# Reading a minibinder interface on a multi-ubiquitin domain protein, one mutation at a time

The surface covered here has three characters. Its middle is a set of strands offering greasy side chains, its loops gather several acidic residues into a negatively charged patch, and an exposed tyrosine stands near the chain's end. The target is a multi-ubiquitin domain-containing protein from Phenylobacterium, and the sequence shown may be only one domain of it. The binder is a minibinder of 85 residues.

Nothing below was measured: the structures and the outcomes are both computed, the outcomes coming from how a model rates each interface.

Target sequence: MEIEIMSQPDDVPHHPKPKTYEYFVDNVRYTTDQPALTGAQIKAKVPDWPAGYGLLLDPPGEHGEERLIADDEVVRFDEGHGHLHFTRVPPASYGG

Starting binder sequence: GKVISDKEFKKIRRRTDKLLKKLRKKERKAKKKAEKAGESYAKYKNASKISYLLYDYREVRKKGTSPEVRNYTLKILNELRKLAQ

Predicted structure:
Amino acid sequence: MEIEIMSQPDDVPHHPKPKTYEYFVDNVRYTTDQPALTGAQIKAKVPDWPAGYGLLLDPPGEHGEERLIADDEVVRFDEGHGHLHFTRVPPASYGG
Amino acid sequence: GKVISDKEFKKIRRRTDKLLKKLRKKERKAKKKAEKAGESYAKYKNASKISYLLYDYREVRKKGTSPEVRNYTLKILNELRKLAQ
Repeated sequence: MEIEIMSQPDDVPHHPKPKTYEYFVDNVRYTTDQPALTGAQIKAKVPDWPAGYGLLLDPPGEHGEERLIADDEVVRFDEGHGHLHFTRVPPASYGG
Repeated sequence: GKVISDKEFKKIRRRTDKLLKKLRKKERKAKKKAEKAGESYAKYKNASKISYLLYDYREVRKKGTSPEVRNYTLKILNELRKLAQ
């Protein structure tokens, strides 16, 4: 299933074009023109975000650990090493 | 849940560790390949489940070795085996 909506802009202006950023939540692609969003803002973009679920970041580095993103935590998309991937996780510690 | 001995639990953890590492590595490579190709990552349906199961496993490991923890760890291993098929 794919929800990729972006049309490719062909604008090459005399000043830099507005940058768009891609990220993924549960393997669904999202885009934003903001270089940063909070955890709450990321959750708000996802339809049917389950109550109490956390936002888990799968870090882009080979050796990074997954970590929860707080609602007020700012996530930057402009740091350049690939797209950020997130997963919804249940609030209970055992996932069950 | 079933009664899981210390010896059985050690085997379950070892198998879970090995399988998570293998599946995680494949998942990350597939994600990067899809990103470079401009494809929707949705083709890699299991990738989200691997990240969730890895996080879940790390959290349950922090909780000790009670019968509940042992049974939940086995549940994680069984889910990983399904994803590896």

In the starting model, binder helix 1 lies by the acidic target residues Asp58 and Glu66. The loop after it runs along target Phe24, Asn27 and His85. Helix 2 covers target Leu56, Leu68 and Val89, and helix 3 reaches target Tyr94. Each mutant below is compared with the parent, meaning the best design so far.

1. Q: Binder Tyr72, on helix 3, packs against target Tyr94. What does Tyr72 to Phe do, keeping the ring but removing the hydroxyl? A: The predicted effect is negative, and the parent stays. The model settles on no reliable placement for the mutant, so its contacts can't be read. The parent's contacts don't explain the result either, since they show only packing, which Phe could in principle also provide.

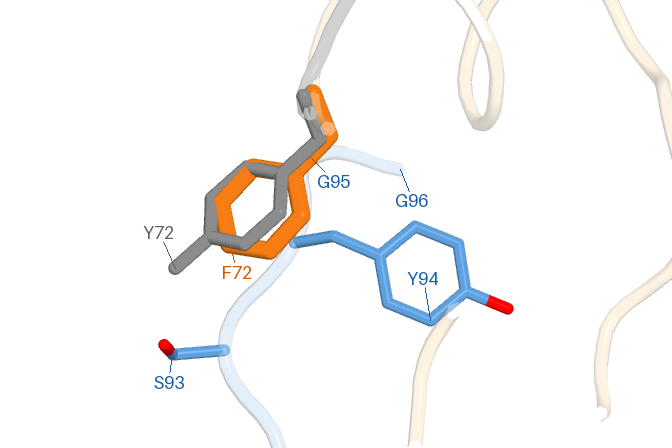
Tyr72 to Phe beside target Ser93, Tyr94, Gly95 and Gly96, with the old side chain gray, the new one orange and the target's residues blue. In every panel, a dashed line is a polar contact in that particular model; a bond that most other predictions lack is treated as absent in the text.

2. Q: Binder Lys31, on helix 1, forms a salt bridge with target Asp58 and packs on His85. Ala47, on helix 2, only grazes target Asn27. What happens with Lys31 to Phe and Ala47 to Thr together? A: Here the predicted effect is negative; the parent is kept. No trustworthy pose emerges. Phe has no charge to pair with Asp58, which probably hurts, but the two mutations can't be separated here.

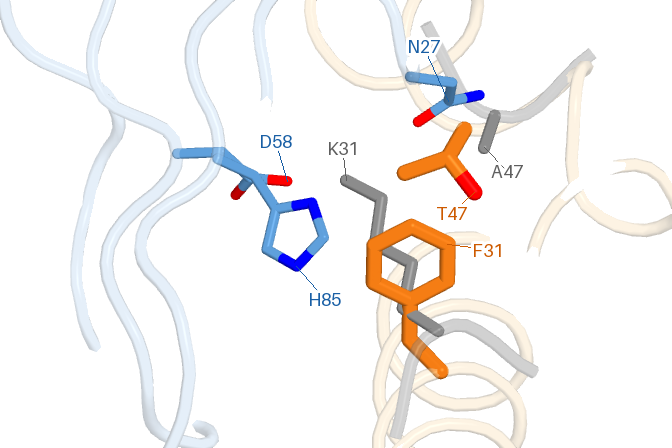
Lys31 to Phe and Ala47 to Thr, with target Asn27, Asp58 and His85.

3. Q: Binder Arg58, on helix 2, packs on target Glu65 and forms a salt bridge with target Glu66. What follows from Arg58 to Glu? A: Negative is the predicted effect, and the parent carries on unchanged. The mutant's interface isn't modelled with confidence. The likely reason is charge: an acid now faces two target acids, so attraction gives way to repulsion.

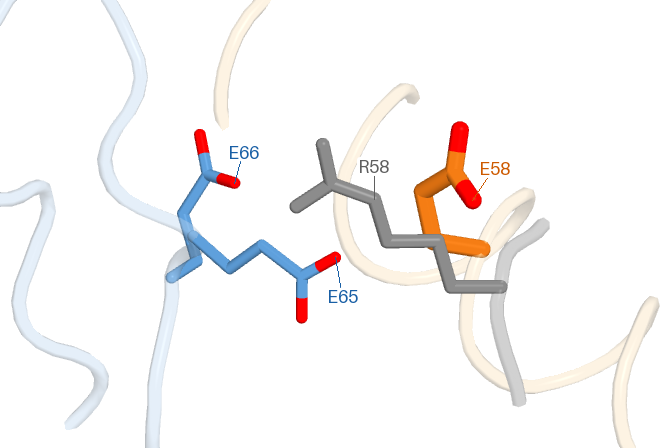
Arg58 to Glu, laid onto the earlier design's pose, near target Glu65 and Glu66.

4. Q: Binder Lys63, in the loop between helices 2 and 3, packs along target Tyr94. Can Lys63 to Ile, a shorter and purely greasy side chain, take its place? A: The model predicts a negative effect, so the parent remains. The mutant's position is too uncertain to interpret. Ile can pack on an aromatic ring too, so the listed contact alone doesn't account for the loss.

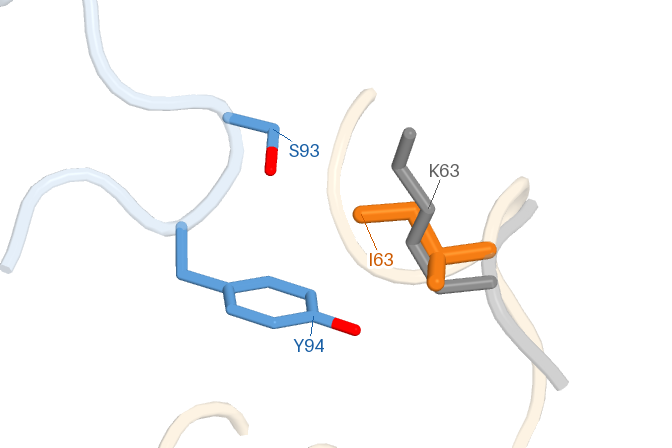
Lys63 to Ile, laid onto the earlier design's pose, near target Ser93 and Tyr94.

5. Q: Binder Ala47 makes only slight contact with target Asn27. Does the longer side chain of Ala47 to Met find more to hold? A: The predicted effect is neutral, and the parent is retained. Met47 still does little more than brush Asn27, although binder Glu35 now packs on target Phe24. The added length seems to find no useful partner, which would fit the flat result.

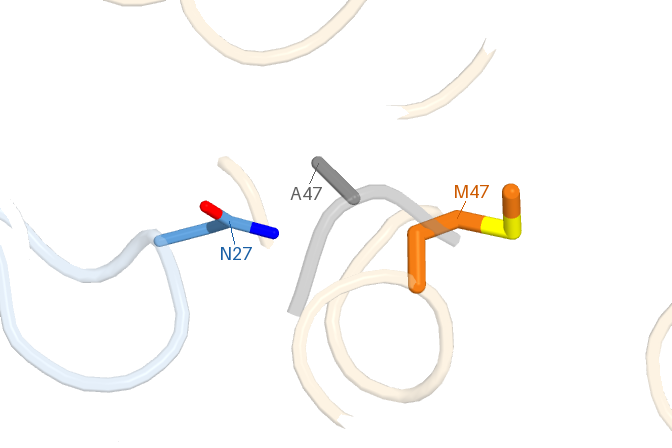
Ala47 to Met beside target Asn27.

6. Q: Two helix 2 residues change at once. Binder Tyr52 packs on target Val89 and Pro90, while Arg58 holds target Glu65 and Glu66. What do Tyr52 to Leu and Arg58 to Tyr do? A: Together their predicted effect is negative, leaving the parent in place. The model gives no dependable arrangement. Losing the positive charge opposite two acids is a plausible cause, but the share due to Leu52 is unknown.

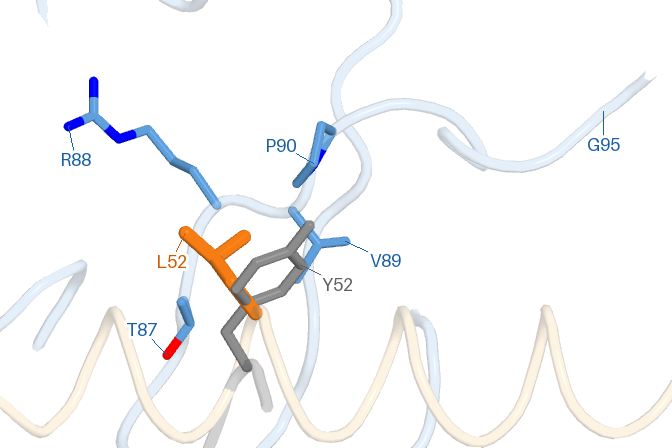
Tyr52 to Leu, with target Thr87, Arg88, Val89, Pro90 and Gly95.

7. Q: Binder Glu39, in the loop after helix 1, lightly touches target Arg29. Val69, on helix 3, packs on target Tyr94. What comes of Glu39 to Trp with Val69 to Ser? A: A negative effect is predicted, and neither mutation is carried forward. Where the new side chains sit is unclear. Ser is smaller and more polar than Val, so it probably packs less well on Tyr94, but Trp39 could be equally responsible.

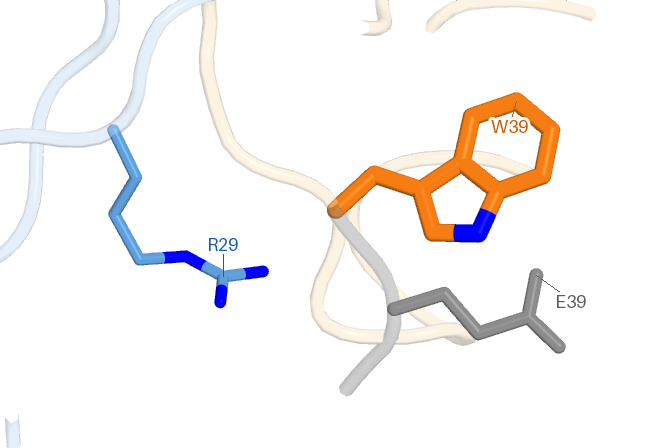
Glu39 to Trp, laid onto the earlier design's pose, near target Arg29.

8. Q: Binder Glu35, on helix 1, packs on target His83 and hydrogen-bonds to target His85. What does Glu35 to Lys do, reversing the charge? A: The predicted effect comes out negative, and the parent stands. The mutant can't be placed reliably. An acid suits a pair of histidines, whereas Lys brings a positive charge to residues that can carry one themselves; that is the probable reason.

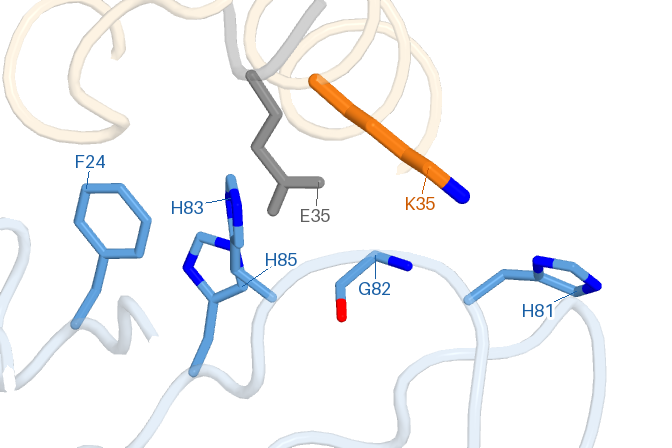
Glu35 to Lys, with target Phe24, His81, Gly82, His83 and His85.

9. Q: Binder Lys32, on helix 1, has no steady target contact, and Ser48, at the start of helix 2, packs on target Asp26. What happens with Lys32 to Arg and Ser48 to Pro? A: The predicted effect is positive, and this mutant becomes the parent with both mutations. Arg32 forms a salt bridge with target Glu62, Pro48 packs on both Asp26 and Asn27, and binder Arg28 also packs on Glu62. The new charge pair likely helps, though nothing here divides the gain between the two.

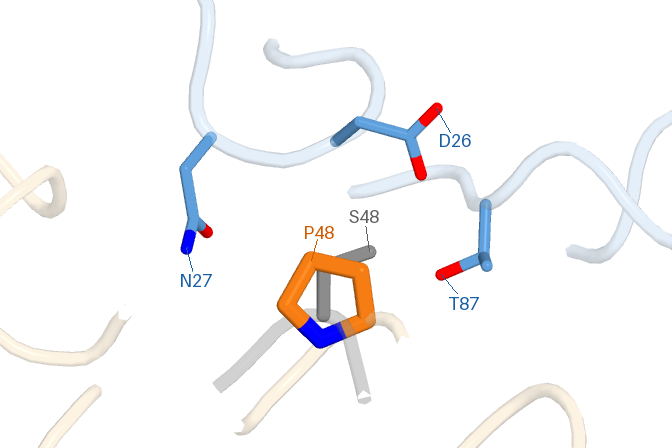
Ser48 to Pro, with target Asp26, Asn27 and Thr87.

10. Q: From the new parent, binder Ala42, in the loop, skims target Asn27, and Glu68, on helix 3, skims target Tyr94. Do Ala42 to Leu and Glu68 to Lys strengthen these edges? A: They don't, as the predicted effect is neutral and the parent stays. Leu42 now packs on Asn27 and Lys68 on target Gly96. Perhaps these contacts add little, or one mutation offsets the other.

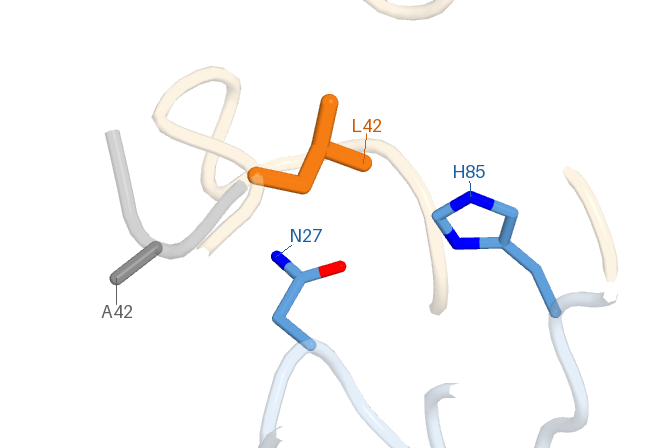
Ala42 to Leu, with the old binder laid onto the new pose, near target Asn27 and His85.

11. Q: Binder Arg28, on helix 1, forms salt bridges with target Asp58 and Glu66, hydrogen-bonds to the backbone of Glu62 and Gly64, and packs on Glu62. Tyr72 packs on target Tyr94. What do Arg28 to Ile and Tyr72 to Trp do? A: Their combined predicted effect is negative, so the parent holds. No firm pose results. Ile can neither pair with the acids nor hydrogen-bond through its side chain, a likely cost, but Trp72 may contribute.

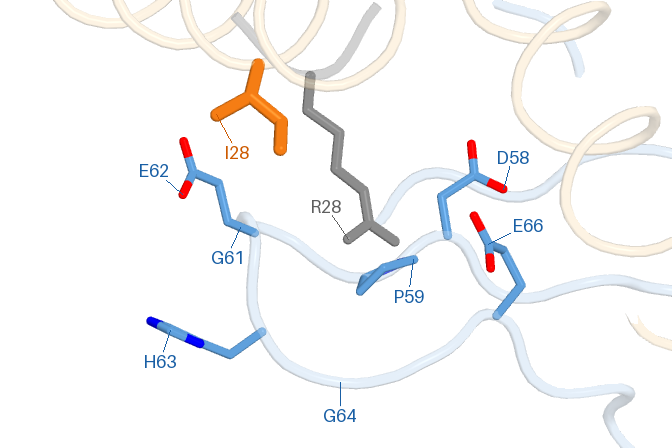
Arg28 to Ile, with target Asp58, Pro59, Gly61, Glu62, His63, Gly64 and Glu66.

12. Q: Binder Glu27, on helix 1, has no steady target contact in the parent, though it lay close to target Asp58 in the starting model. What does Glu27 to Lys do? A: The predicted effect is strongly positive, and Lys27 joins the parent. It forms salt bridges with target Asp58 and Glu66. Arg24 and Arg28 give up their salt bridges there, while Lys31 gains hydrogen bonds to the backbone of Pro59 and Gly61. Replacing an acid with a base beside acids is the simplest explanation.

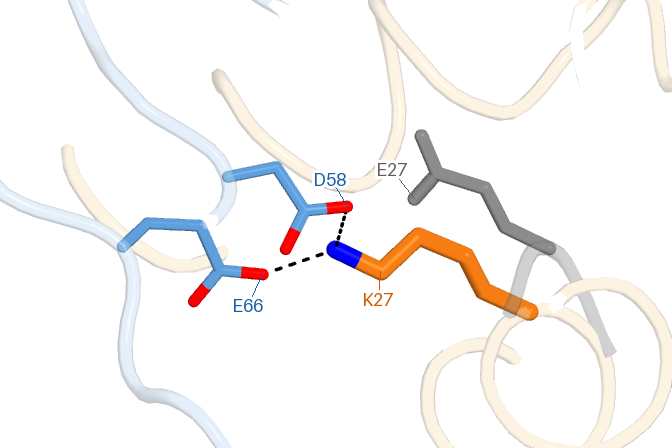
Glu27 to Lys beside target Asp58 and Glu66.

13. Q: In this parent, binder Ala42 packs on target Phe24 and Asn27, and its backbone hydrogen-bonds to Asn27. Asn46, on helix 2, touches nothing steadily. What do Ala42 to Ser and Asn46 to Gln change? A: Very little: the predicted effect is neutral, and the parent is kept. Ser42 repeats Ala42's contacts and Gln46 still has none. Ser is nearly as small as Ala, which probably explains why the loop accepts it.

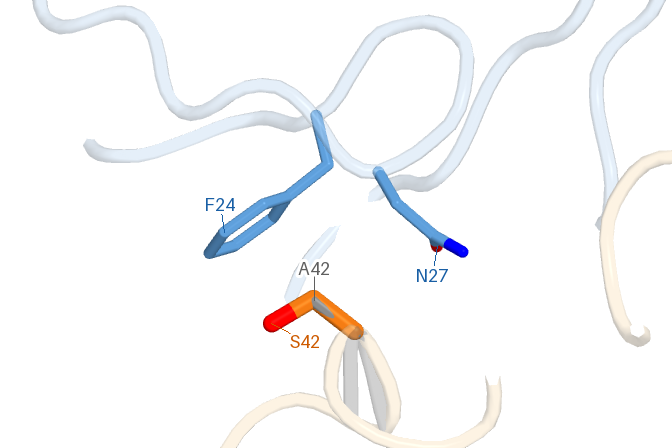
Ala42 to Ser beside target Phe24 and Asn27.

14. Q: What if the same Ala42, tucked against target Phe24 and Asn27, becomes bulkier and branched through Ala42 to Ile? A: The predicted effect is strongly negative; the parent survives. Ile42 only grazes Asn27 and His85, and its backbone hydrogen bond disappears. So do those from the backbones of Tyr41 to His85 and Tyr44 to Asn27. The larger side chain may push the loop out of place.

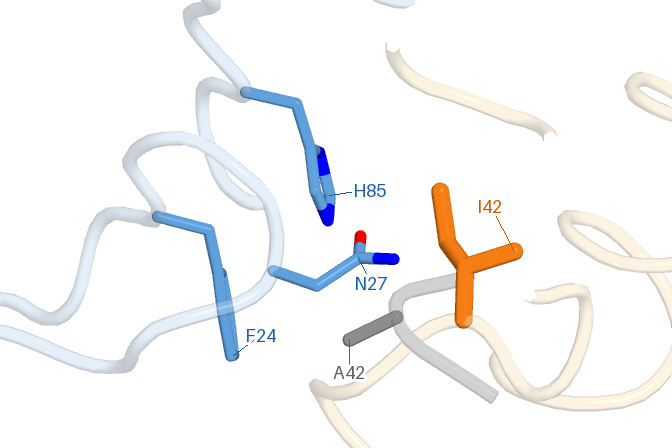
Ala42 to Ile, with target Phe24, Asn27 and His85.

15. Q: Does Ala42 to Ser, now without any second mutation, alter the loop's packing on target Phe24 and Asn27 or its backbone hydrogen bond? A: Its predicted effect is neutral, and the parent goes on as before. Every contact of residue 42 is preserved. The added hydroxyl appears to find no new partner on the target, consistent with no gain.

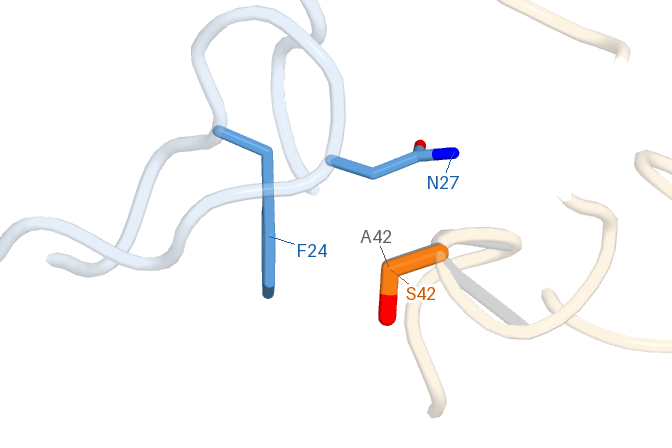
Ala42 to Ser as a single mutation, with target Phe24 and Asn27.

16. Q: Binder Arg28 now hydrogen-bonds to the backbone of target Glu62 and packs on that residue. Could an aromatic side chain do as well, through Arg28 to Tyr? A: Not by this prediction, which gives a strongly negative effect and leaves the parent alone. Tyr28 packs on Gly61 and Glu62, but the salt bridges from Lys31 to Asp58 and Arg32 to Glu62 are lost. Removing a positive charge from an acidic neighborhood probably weakens the whole cluster.

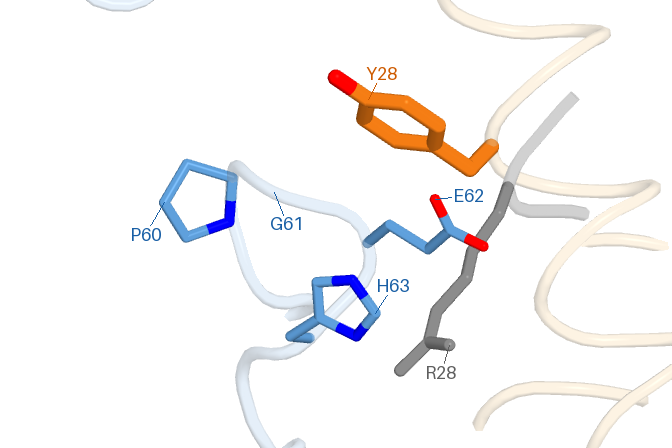
Arg28 to Tyr, with target Pro60, Gly61, Glu62 and His63.

17. Q: Ala42 packs on target Phe24 and Asn27. Is a flexible, unbranched side chain acceptable in Ala42 to Met? A: The predicted effect is strongly negative, and the parent is unchanged. Met42 packs on Phe24, Asn27 and His85, yet the backbone hydrogen bonds of residues 41, 42 and 44 vanish. Extra side-chain contact apparently doesn't repay that loss.

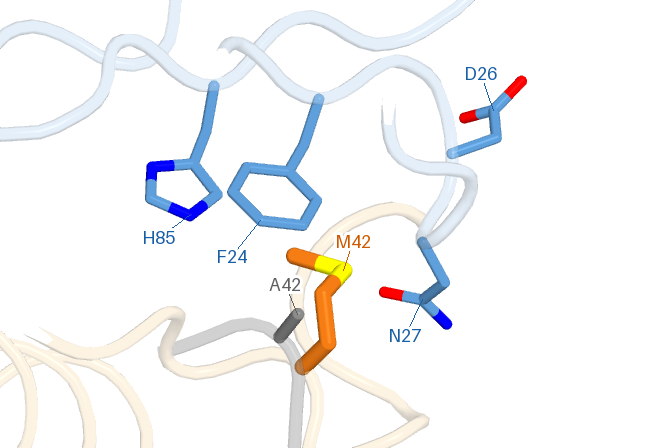
Ala42 to Met, with target Phe24, Asp26, Asn27 and His85.

The overall best is therefore the parent from mutant 12, carrying Glu27 to Lys, Lys32 to Arg and Ser48 to Pro. Its predicted improvement over the start is large.

Final binder sequence: GKVISDKEFKKIRRRTDKLLKKLRKKKRKAKRKAEKAGESYAKYKNAPKISYLLYDYREVRKKGTSPEVRNYTLKILNELRKLAQ

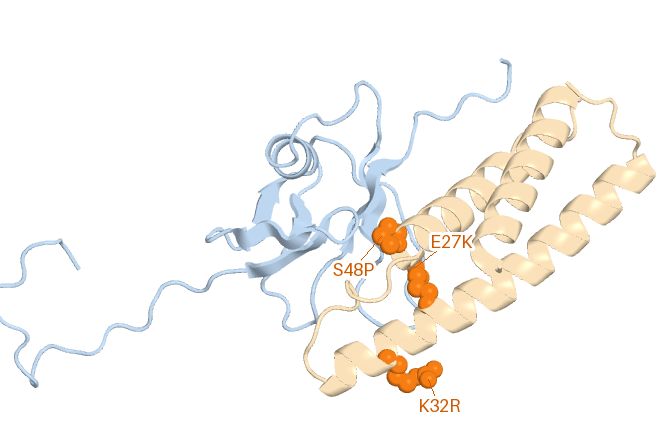
The whole final complex, target pale blue and binder pale orange, with the changed side chains at positions 27, 32 and 48 as orange spheres.

What does this target want from a binder? Above all, the predictions favor positive charge on helix 1 facing target Asp58, Glu62 and Glu66. Lys27 is the clearest case, having been tested alone. Arg28 is best kept, since Tyr there is strongly unfavorable. Lys31 and Arg32 make fitting salt bridges, but their mutations were tested only in pairs. On helix 2, Arg58 suits Glu65 and Glu66, and an acid there is disfavored.

Positive charge isn't welcome everywhere: Glu35, near His83 and His85, fares worse as Lys. The loop at position 42 favors a small residue, Ala or Ser, that leaves the backbone hydrogen bonds to Asn27 and His85 intact. Ile and Met are to be avoided, while Leu was neutral in an earlier parent alongside another mutation.

Around Tyr94, the predictions favor keeping Tyr72 and Lys63, though the contacts don't say why. Val69 and Tyr52 also pack well, but their replacements were never tested alone. Pro48 fits beside Asp26 and Asn27, its own share of the gain unresolved. Position 47 offers little to gain from a longer side chain.